Client: The target is hypoxanthine phosphoribosyltransferase from Phycisphaerae, a purine salvage enzyme. The site spans several loops and nearby helices, and the binder is a nanobody.

Target sequence: MPLCPYNEFMRQDIERILIDRETIARRITELGREIVDQLGTIEDDGLILVPIMTGSITFVADLMRELPIRMRIGLVTASSYPGTSTTSQGVDLQGMHLPESLDGRHILIIDDILDSGRTIQRVRSEIEARSPSSIQSCVLLRKKIPSAMETPCEYVGFDIDNEFVVGYGLDFDDYYRNLPDIGVLREEIIRSALADDAS

Starting nanobody: EVQLVESGGGLVQPGGSLTLSCAASGFDVSAEIMAWYRQAPGKKRELVAAIVSTGSIDYMDSVKGRFTISRDNAKNSVYLQMNSLRAEDTAVYYCARLARSNLRPDSWGQGTLVTVSS

Structure prediction before any mutation:
Amino acid sequence: MPLCPYNEFMRQDIERILIDRETIARRITELGREIVDQLGTIEDDGLILVPIMTGSITFVADLMRELPIRMRIGLVTASSYPGTSTTSQGVDLQGMHLPESLDGRHILIIDDILDSGRTIQRVRSEIEARSPSSIQSCVLLRKKIPSAMETPCEYVGFDIDNEFVVGYGLDFDDYYRNLPDIGVLREEIIRSALADDAS
Amino acid sequence: EVQLVESGGGLVQPGGSLTLSCAASGFDVSAEIMAWYRQAPGKKRELVAAIVSTGSIDYMDSVKGRFTISRDNAKNSVYLQMNSLRAEDTAVYYCARLARSNLRPDSWGQGTLVTVSS
Repeated sequence: MPLCPYNEFMRQDIERILIDRETIARRITELGREIVDQLGTIEDDGLILVPIMTGSITFVADLMRELPIRMRIGLVTASSYPGTSTTSQGVDLQGMHLPESLDGRHILIIDDILDSGRTIQRVRSEIEARSPSSIQSCVLLRKKIPSAMETPCEYVGFDIDNEFVVGYGLDFDDYYRNLPDIGVLREEIIRSALADDAS
Repeated sequence: EVQLVESGGGLVQPGGSLTLSCAASGFDVSAEIMAWYRQAPGKKRELVAAIVSTGSIDYMDSVKGRFTISRDNAKNSVYLQMNSLRAEDTAVYYCARLARSNLRPDSWGQGTLVTVSS
């Protein structure tokens, strides 16, 4: 069977498929049920989804359609900064599209992968400052490493080994987000990108 | 607070060996891409070796076979074993954490000097 034409060049960069699109879809349906069961009866308009962009774009698009609950969406954009920045080392929030007060609101943070925990912890802290009635986190992937396992997260799609994964919104240098599966990036791609860049 | 503290630099004869250490705090090295850079006088800082969170490793061509990068996740530390040292290896060596998104350093140590001289 020849490679799928729309993924041909990106498939060359993938060592193997870790979680295929069909498995992802089934797990997202299950996650939706778990979330609805745990949330119980929420007053109308009480739920706000907070997807952390850009990595969660595919995940939230699929997950929210499994949540038959009236809700709003408040986007958060996060990025990493170099160590020479005068801002917080590691994570900076480019914007939060949330109300000043979250009183009476139940927040579900949505992220693609939990590995260092820095992004979720930073977003959670900013949301706590707005006095929500509750905060929970949902990630598609959680790495089985101490930092990830120690970070509070109520809903986890898959626990995975420490692999360099891309696809389904996860990127390397903003590429590969459009792969329909979650795959392991070939070592040579990483090595090639590590070439002399001492900025 | 993120900190990287290098140690183990010093004066060594050509052909000698030296082990550099980088103790990290404020983050988990197992979740990050860690690297050693070096800067010789009058030169720009250059990548020497990197270890990805998965354990995959890359070296610059001139040190391949002579240098070994490793990490100890239990000690939250990264090491550079330098063997068969040459005069051109003389530099200040820096430990760095690379941002996954663009592979650029987002944190640096203060550096440790390695001098290879007879």

Consultant: The structures and outcomes here are all computed predictions, untested by experiment. Numbering is sequential along each chain, with no antibody scheme. Each variant mutates the nanobody and is compared with the best design so far.

Client: Take Val52Phe, in CDR2. The valine grazes the target's Phe164, Ile190 and Leu194. What happens?

Consultant: Computed binding goes down. The variant has no reliable predicted placement, so I can only suggest that the ring is too bulky for this position.

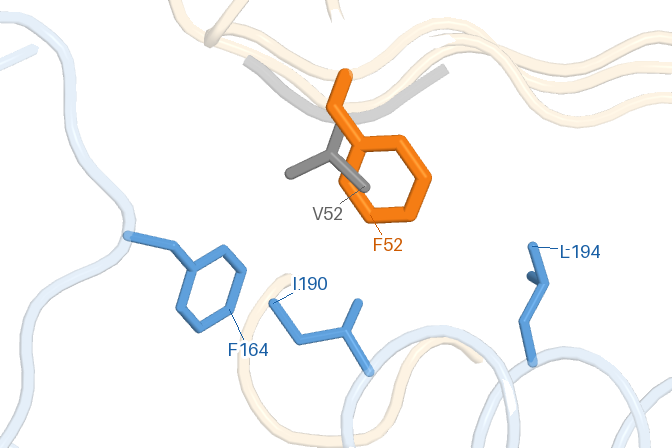
Val52Phe near target Phe164, Ile190 and Leu194, with the old side chain gray, the new one orange and target residues blue. Only one of the repeated predictions is pictured each time, with dashes for its possible hydrogen bonds; only those that persist from model to model count as bonds in the text.

Client: In CDR3, Ser101 shares a backbone-to-backbone hydrogen bond with target Asp173. What about Ser101Leu?

Consultant: Computed binding drops sharply, and no clear docking emerges. Leucine has the same backbone groups, so its larger, nonpolar side chain is the likely trouble.

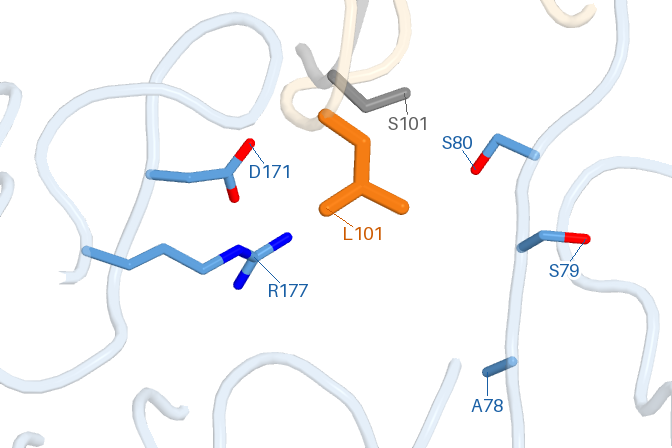
Ser101Leu with target Ser79, Ser80, Asp171 and Arg177.

Client: Pro105Trp replaces a CDR3 residue that brushes target Pro82 and Gly83. How does it fare?

Consultant: It lowers computed binding and leaves the nanobody's position uncertain. Proline's rigidity may help shape the loop, or tryptophan may be too large.

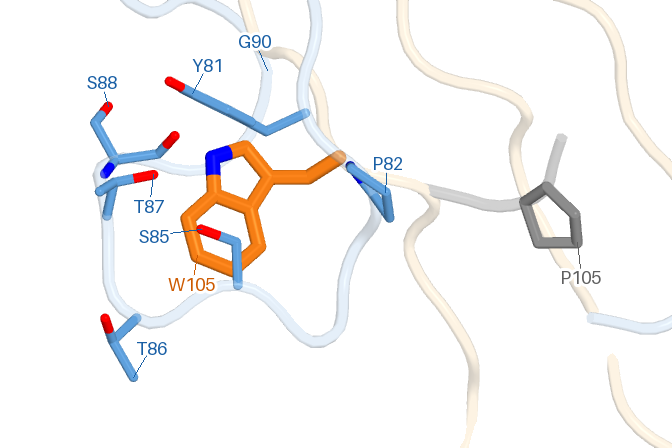
Pro105Trp overlaid on the earlier design's pose, near target Tyr81, Pro82 and Ser85.

Client: Arg100, also in CDR3, lies against target Phe164 and hydrogen-bonds to the backbone of Val165 and Asp171. What does Arg100Leu do?

Consultant: Computed binding goes down, with no dependable pose to inspect. Leucine's side chain cannot form hydrogen bonds, which probably matters among these polar groups.

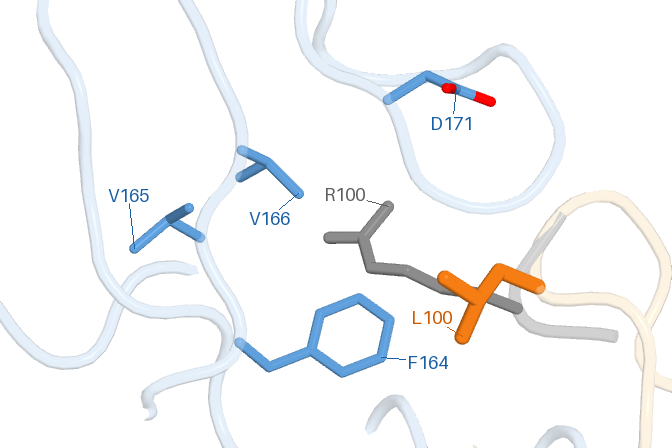
Arg100Leu with target Phe164, Val165, Val166 and Asp171.

Client: And Arg100Glu, reversing the charge of that same arginine?

Consultant: Computed binding is about unchanged. Glutamate still rests on target Phe164 and forms a salt bridge with Lys143, though it sits near the negative Asp115. Binder Ser30 loses its backbone hydrogen bond to target Asn162, and binder Ser56 leaves target Glu187. Taken with leucine, this suggests that polar contacts matter more here than positive charge. The starting design remains the best so far.

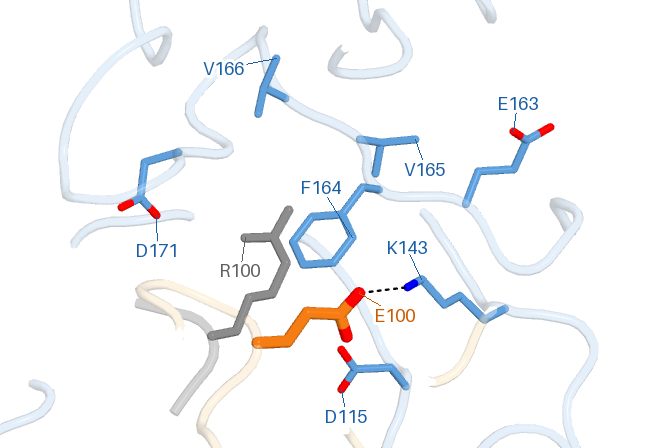
Arg100Glu with target Asp115, Lys143, Phe164 and Asp171.

Client: Leu103 in CDR3 nestles against target Phe172, Ala193 and Leu194. How does Leu103Trp compare?

Consultant: There is a large fall in computed binding, and the complex has no convincing arrangement. Leucine probably fits this hydrophobic patch closely enough that a double ring cannot be accommodated.

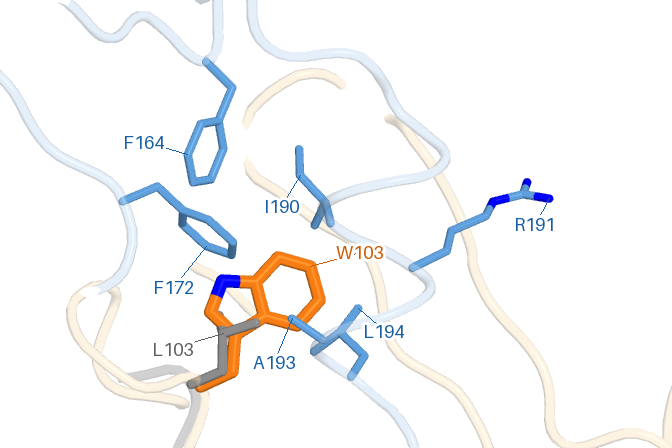
Leu103Trp overlaid on the earlier design's pose, near target Phe172, Ile190, Ala193 and Leu194.

Client: Thr54 in CDR2 sits against target Glu163 and Phe164. What comes of Thr54Glu?

Consultant: Computed binding goes up, and the mutation is carried forward. The glutamate only skims target Asn162, but the nanobody shifts: its Ile33 now meets target Phe164, and its Leu103 reaches target Ile190. Binder Ser30 and Ser56 lose their contacts with target Asn162 and Glu187. The gain may come from better hydrophobic packing in the new pose, since glutamate's own contacts explain little.

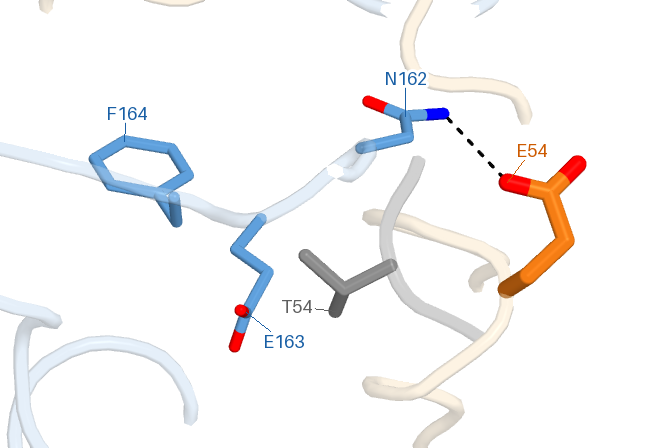
Thr54Glu with target Asn162, Glu163 and Phe164.

Client: Phe27 in CDR1 has no consistent contact with the target. Does Phe27Trp change anything?

Consultant: Computed binding holds level, so phenylalanine stays. Tryptophan just reaches target Arg118, apparently too lightly to matter.

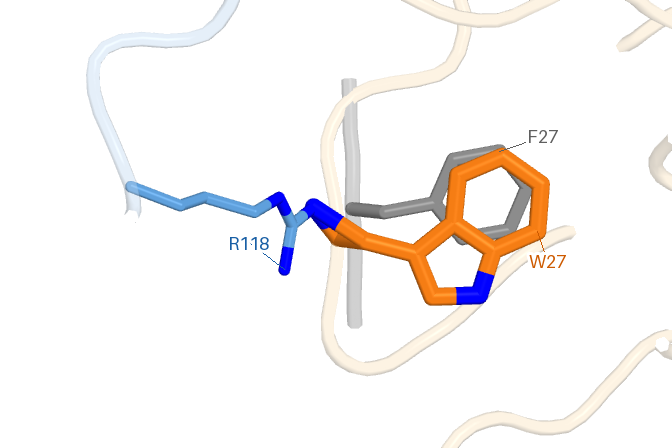
Phe27Trp with target Arg118.

Client: In the shifted pose, binder Val52 presses on target Phe164 and Ile190. What does Val52Phe do in this setting?

Consultant: It takes computed binding down. The ring contacts target Ile190 and Leu194, and binder Ser53 gains hydrogen bonds to target Asn162, but binder positions 52 and 33 both lose their packing against target Phe164. Valine comes out ahead in both settings, which suggests that a compact side chain seats better here.

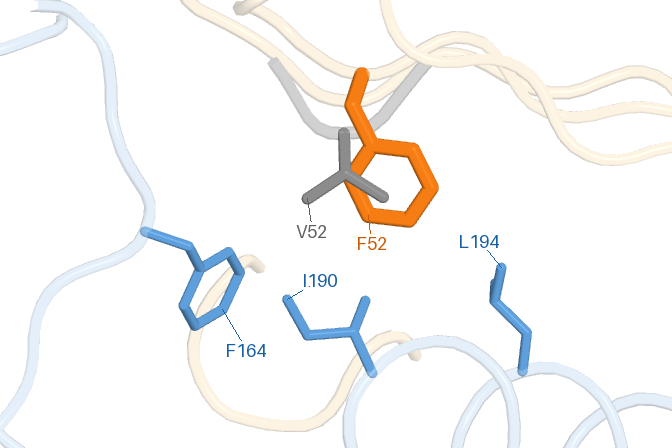
Val52Phe with target Phe164, Ile190 and Leu194.

Client: Ala31 in CDR1 rests on target Ser116. What about Ala31Asp?

Consultant: Computed binding declines. Aspartate hydrogen-bonds to target Ser147 in place of the Ser116 contact. Binder Asn102 picks up target Asp173, while binder Ile33 loses target Phe164. The new bond may not repay the cost of stripping water from a charged group where a methyl sat.

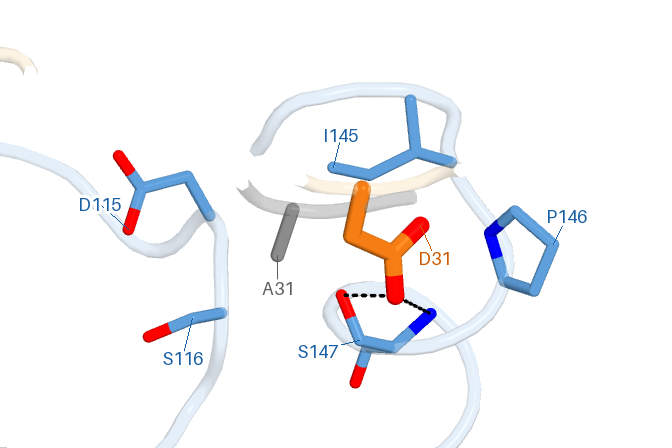
Ala31Asp with target Asp115, Ser116 and Ser147.

Client: Asp28Glu lengthens a CDR1 side chain that lies against target Ser147. What is the result?

Consultant: There is little change in computed binding, and Asp28 is retained. Glutamate comes near the like-charged target Glu150, and binder Ile33 loses its contact with target Phe164. The extra reach seems to offer no useful partner.

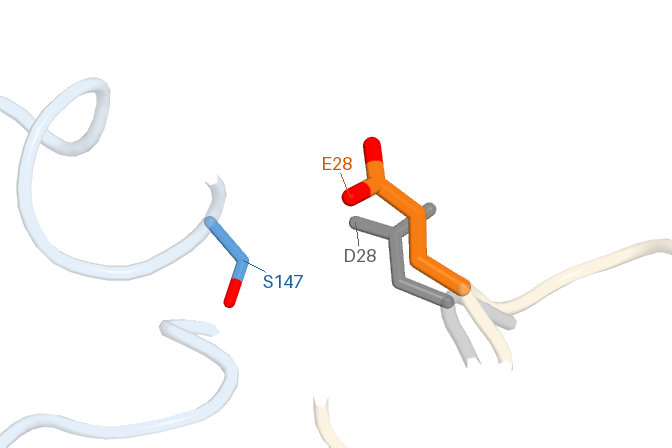
Asp28Glu with target Ser147.

Client: Back at binder Ser101, with its backbone bond to target Asp173, how does Ser101Ile do?

Consultant: Computed binding goes down steeply, and no trustworthy placement is found. Both leucine and isoleucine are costly, so I infer that bulky hydrophobic groups prevent the close approach this backbone pairing needs.

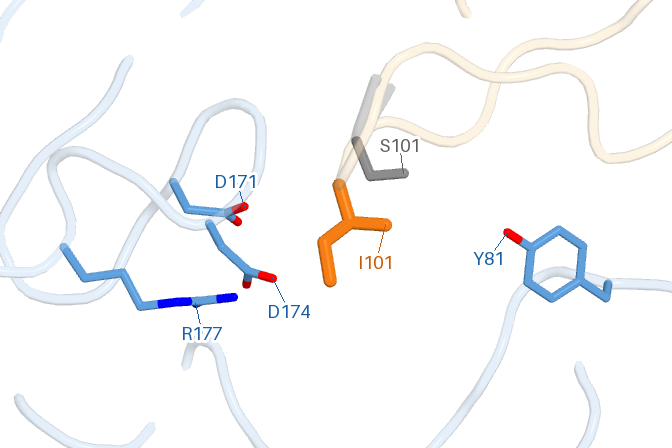
Ser101Ile with target Tyr81, Asp171, Asp174 and Arg177.

Client: Asp58 in CDR2 touches target Arg191 and Leu194 and forms a salt bridge with that arginine. What happens with Asp58Phe?

Consultant: Computed binding rises, making this the best design so far. The salt bridge is gone, but the ring lies along a target helix, against Glu187, Ile190, Arg191 and Leu194. An exposed salt bridge is often worth little because water competes for both charges. Covering hydrophobic residues and the carbon stems of their charged neighbors probably brings more.

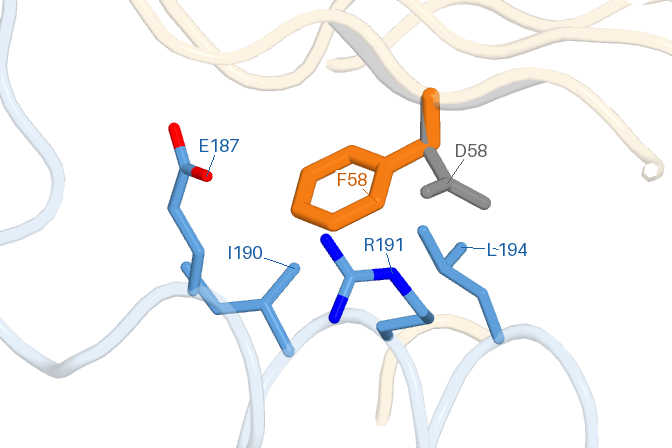
Asp58Phe with target Glu187, Ile190, Arg191 and Leu194.

Client: Gly55, in the same loop, makes only glancing contact with target Glu187. And Gly55Tyr?

Consultant: That sends computed binding up, and the tyrosine is kept. It settles against target Asp161, Asn162 and Glu163, although binder Ile33 loses its packing on target Phe164. A ring with a hydroxyl plausibly suits this polar loop, covering surface that glycine cannot reach.

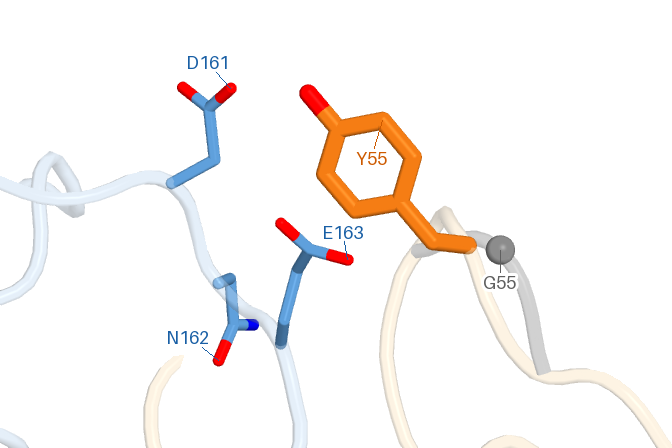
Gly55Tyr with target Asp161, Asn162 and Glu163.

Client: Asp106 in CDR3 has no stable target contact in this design. What does Asp106Glu give?

Consultant: Much the same computed binding. Glutamate leans on target Pro82 and makes a backbone-to-backbone hydrogen bond with Gly83. Aspartate makes that bond in the starting design, so it does not require the longer side chain.

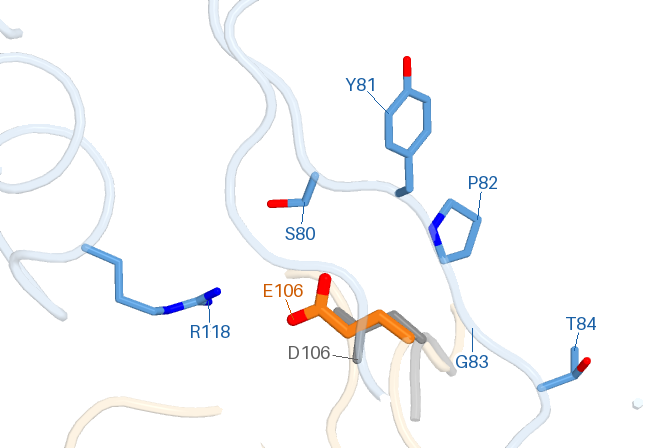
Asp106Glu with target Tyr81, Pro82 and Gly83.

Client: Suppose that unengaged aspartate becomes aromatic, with Asp106Tyr?

Consultant: Computed binding hardly moves. The ring finds target Tyr81, but the contact brings no evident benefit.

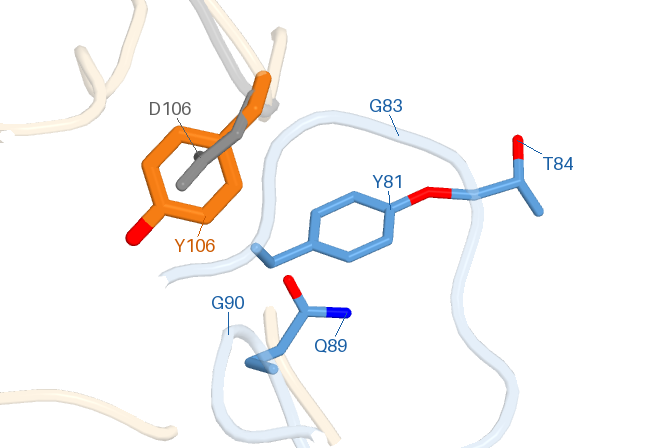
Asp106Tyr with target Tyr81, Gly83 and Thr84.

Client: And a small, neutral residue there, Asp106Thr?

Consultant: Computed binding stays about level, so Asp106 remains. Threonine lightly touches target Tyr81 and Ser85. The backbone of binder Gly26 gains a hydrogen bond to target Arg118, and binder Leu103 contacts target Ala193. With such different side chains performing alike, position 106 looks peripheral.

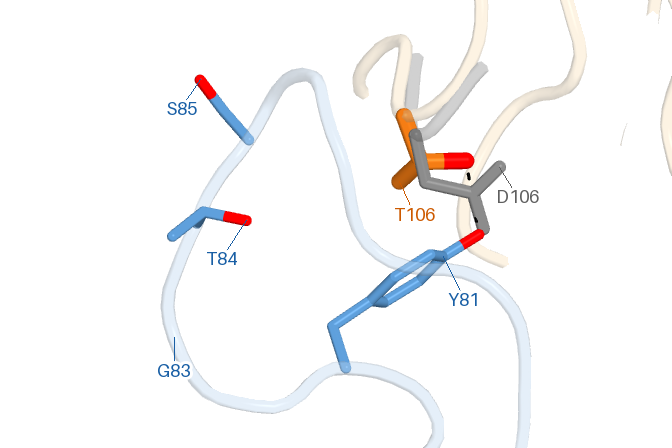
Asp106Thr with target Tyr81, Gly83 and Ser85.

Client: Ser30 in CDR1 is in faint contact with target Ile145, Pro146 and Asn162. How does Ser30Asp turn out?

Consultant: Computed binding goes up, and the mutation is adopted. Aspartate fits against target Pro146 and hydrogen-bonds to both the backbone and side chain of Ser147. These residues lie at the start of a helix, where exposed backbone NH groups often welcome a carboxylate, which may explain the gain.

The surroundings change too. Binder Asp28 hydrogen-bonds to target Ser147, the backbone of binder Gly26 bonds to target Arg118, and binder Asp106 meets target Pro82. Target Arg118 loses its salt bridge with binder Glu32, but also its closeness to the like-charged binder Arg97.

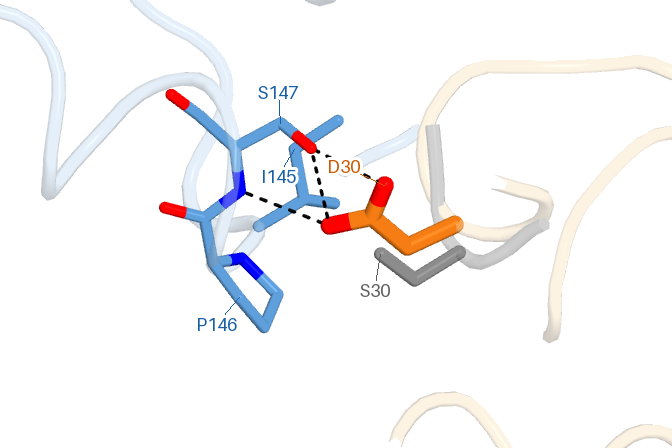
Ser30Asp with target Ile145, Pro146 and Ser147.

Client: Which design is best overall?

Consultant: The one carrying Ser30Asp, Thr54Glu, Gly55Tyr and Asp58Phe. Its computed binding is far above that of the start, and its interface is predicted with confidence.

Final sequence: EVQLVESGGGLVQPGGSLTLSCAASGFDVDAEIMAWYRQAPGKKRELVAAIVSEYSIFYMDSVKGRFTISRDNAKNSVYLQMNSLRAEDTAVYYCARLARSNLRPDSWGQGTLVTVSS

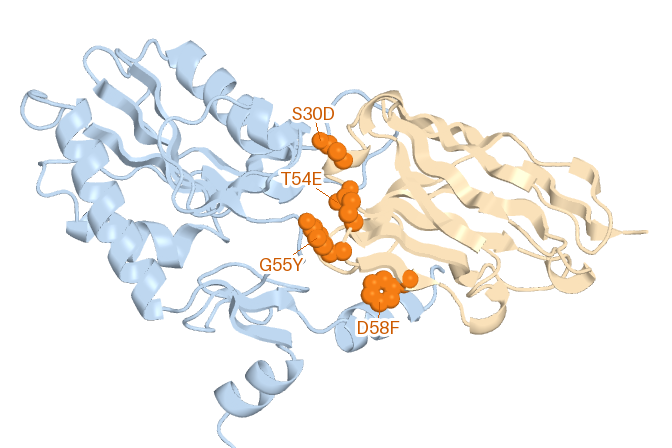
The whole final complex, with the target pale blue, the binder pale orange and side chains that differ from the start as orange spheres.

Client: So what does this target want from a binder?

Consultant: The predictions favor hydrophobic cover over target Phe164, Phe172, Ile190 and Leu194, with size matched to position. That means an aromatic ring at binder position 58, but valine at 52 and leucine at 103. Binder Ile33, Leu47 and Ala50 also contact this surface, though no variant tests them.

Around that patch, they favor aspartate at binder position 30 for target Ser147, alanine at 31 against target Ser116, and tyrosine at 55 along target Asp161 to Glu163. Binder Glu54 ends up hydrogen-bonded to target Asn162, though its benefit may be indirect. CDR3 engages the target's backbone through Arg100 and Ser101. Position 100 appears to need a polar side chain, with either charge tolerated, and 101 is best left as serine.

The binder changes to avoid are bulky hydrophobics at 101 and tryptophan at 103 above all, then phenylalanine at 52, leucine at 100, aspartate at 31 and tryptophan in place of Pro105. The mutations tried at 27, 28 and 106 leave computed binding about where it is, so a new contact alone is no assurance of a better design.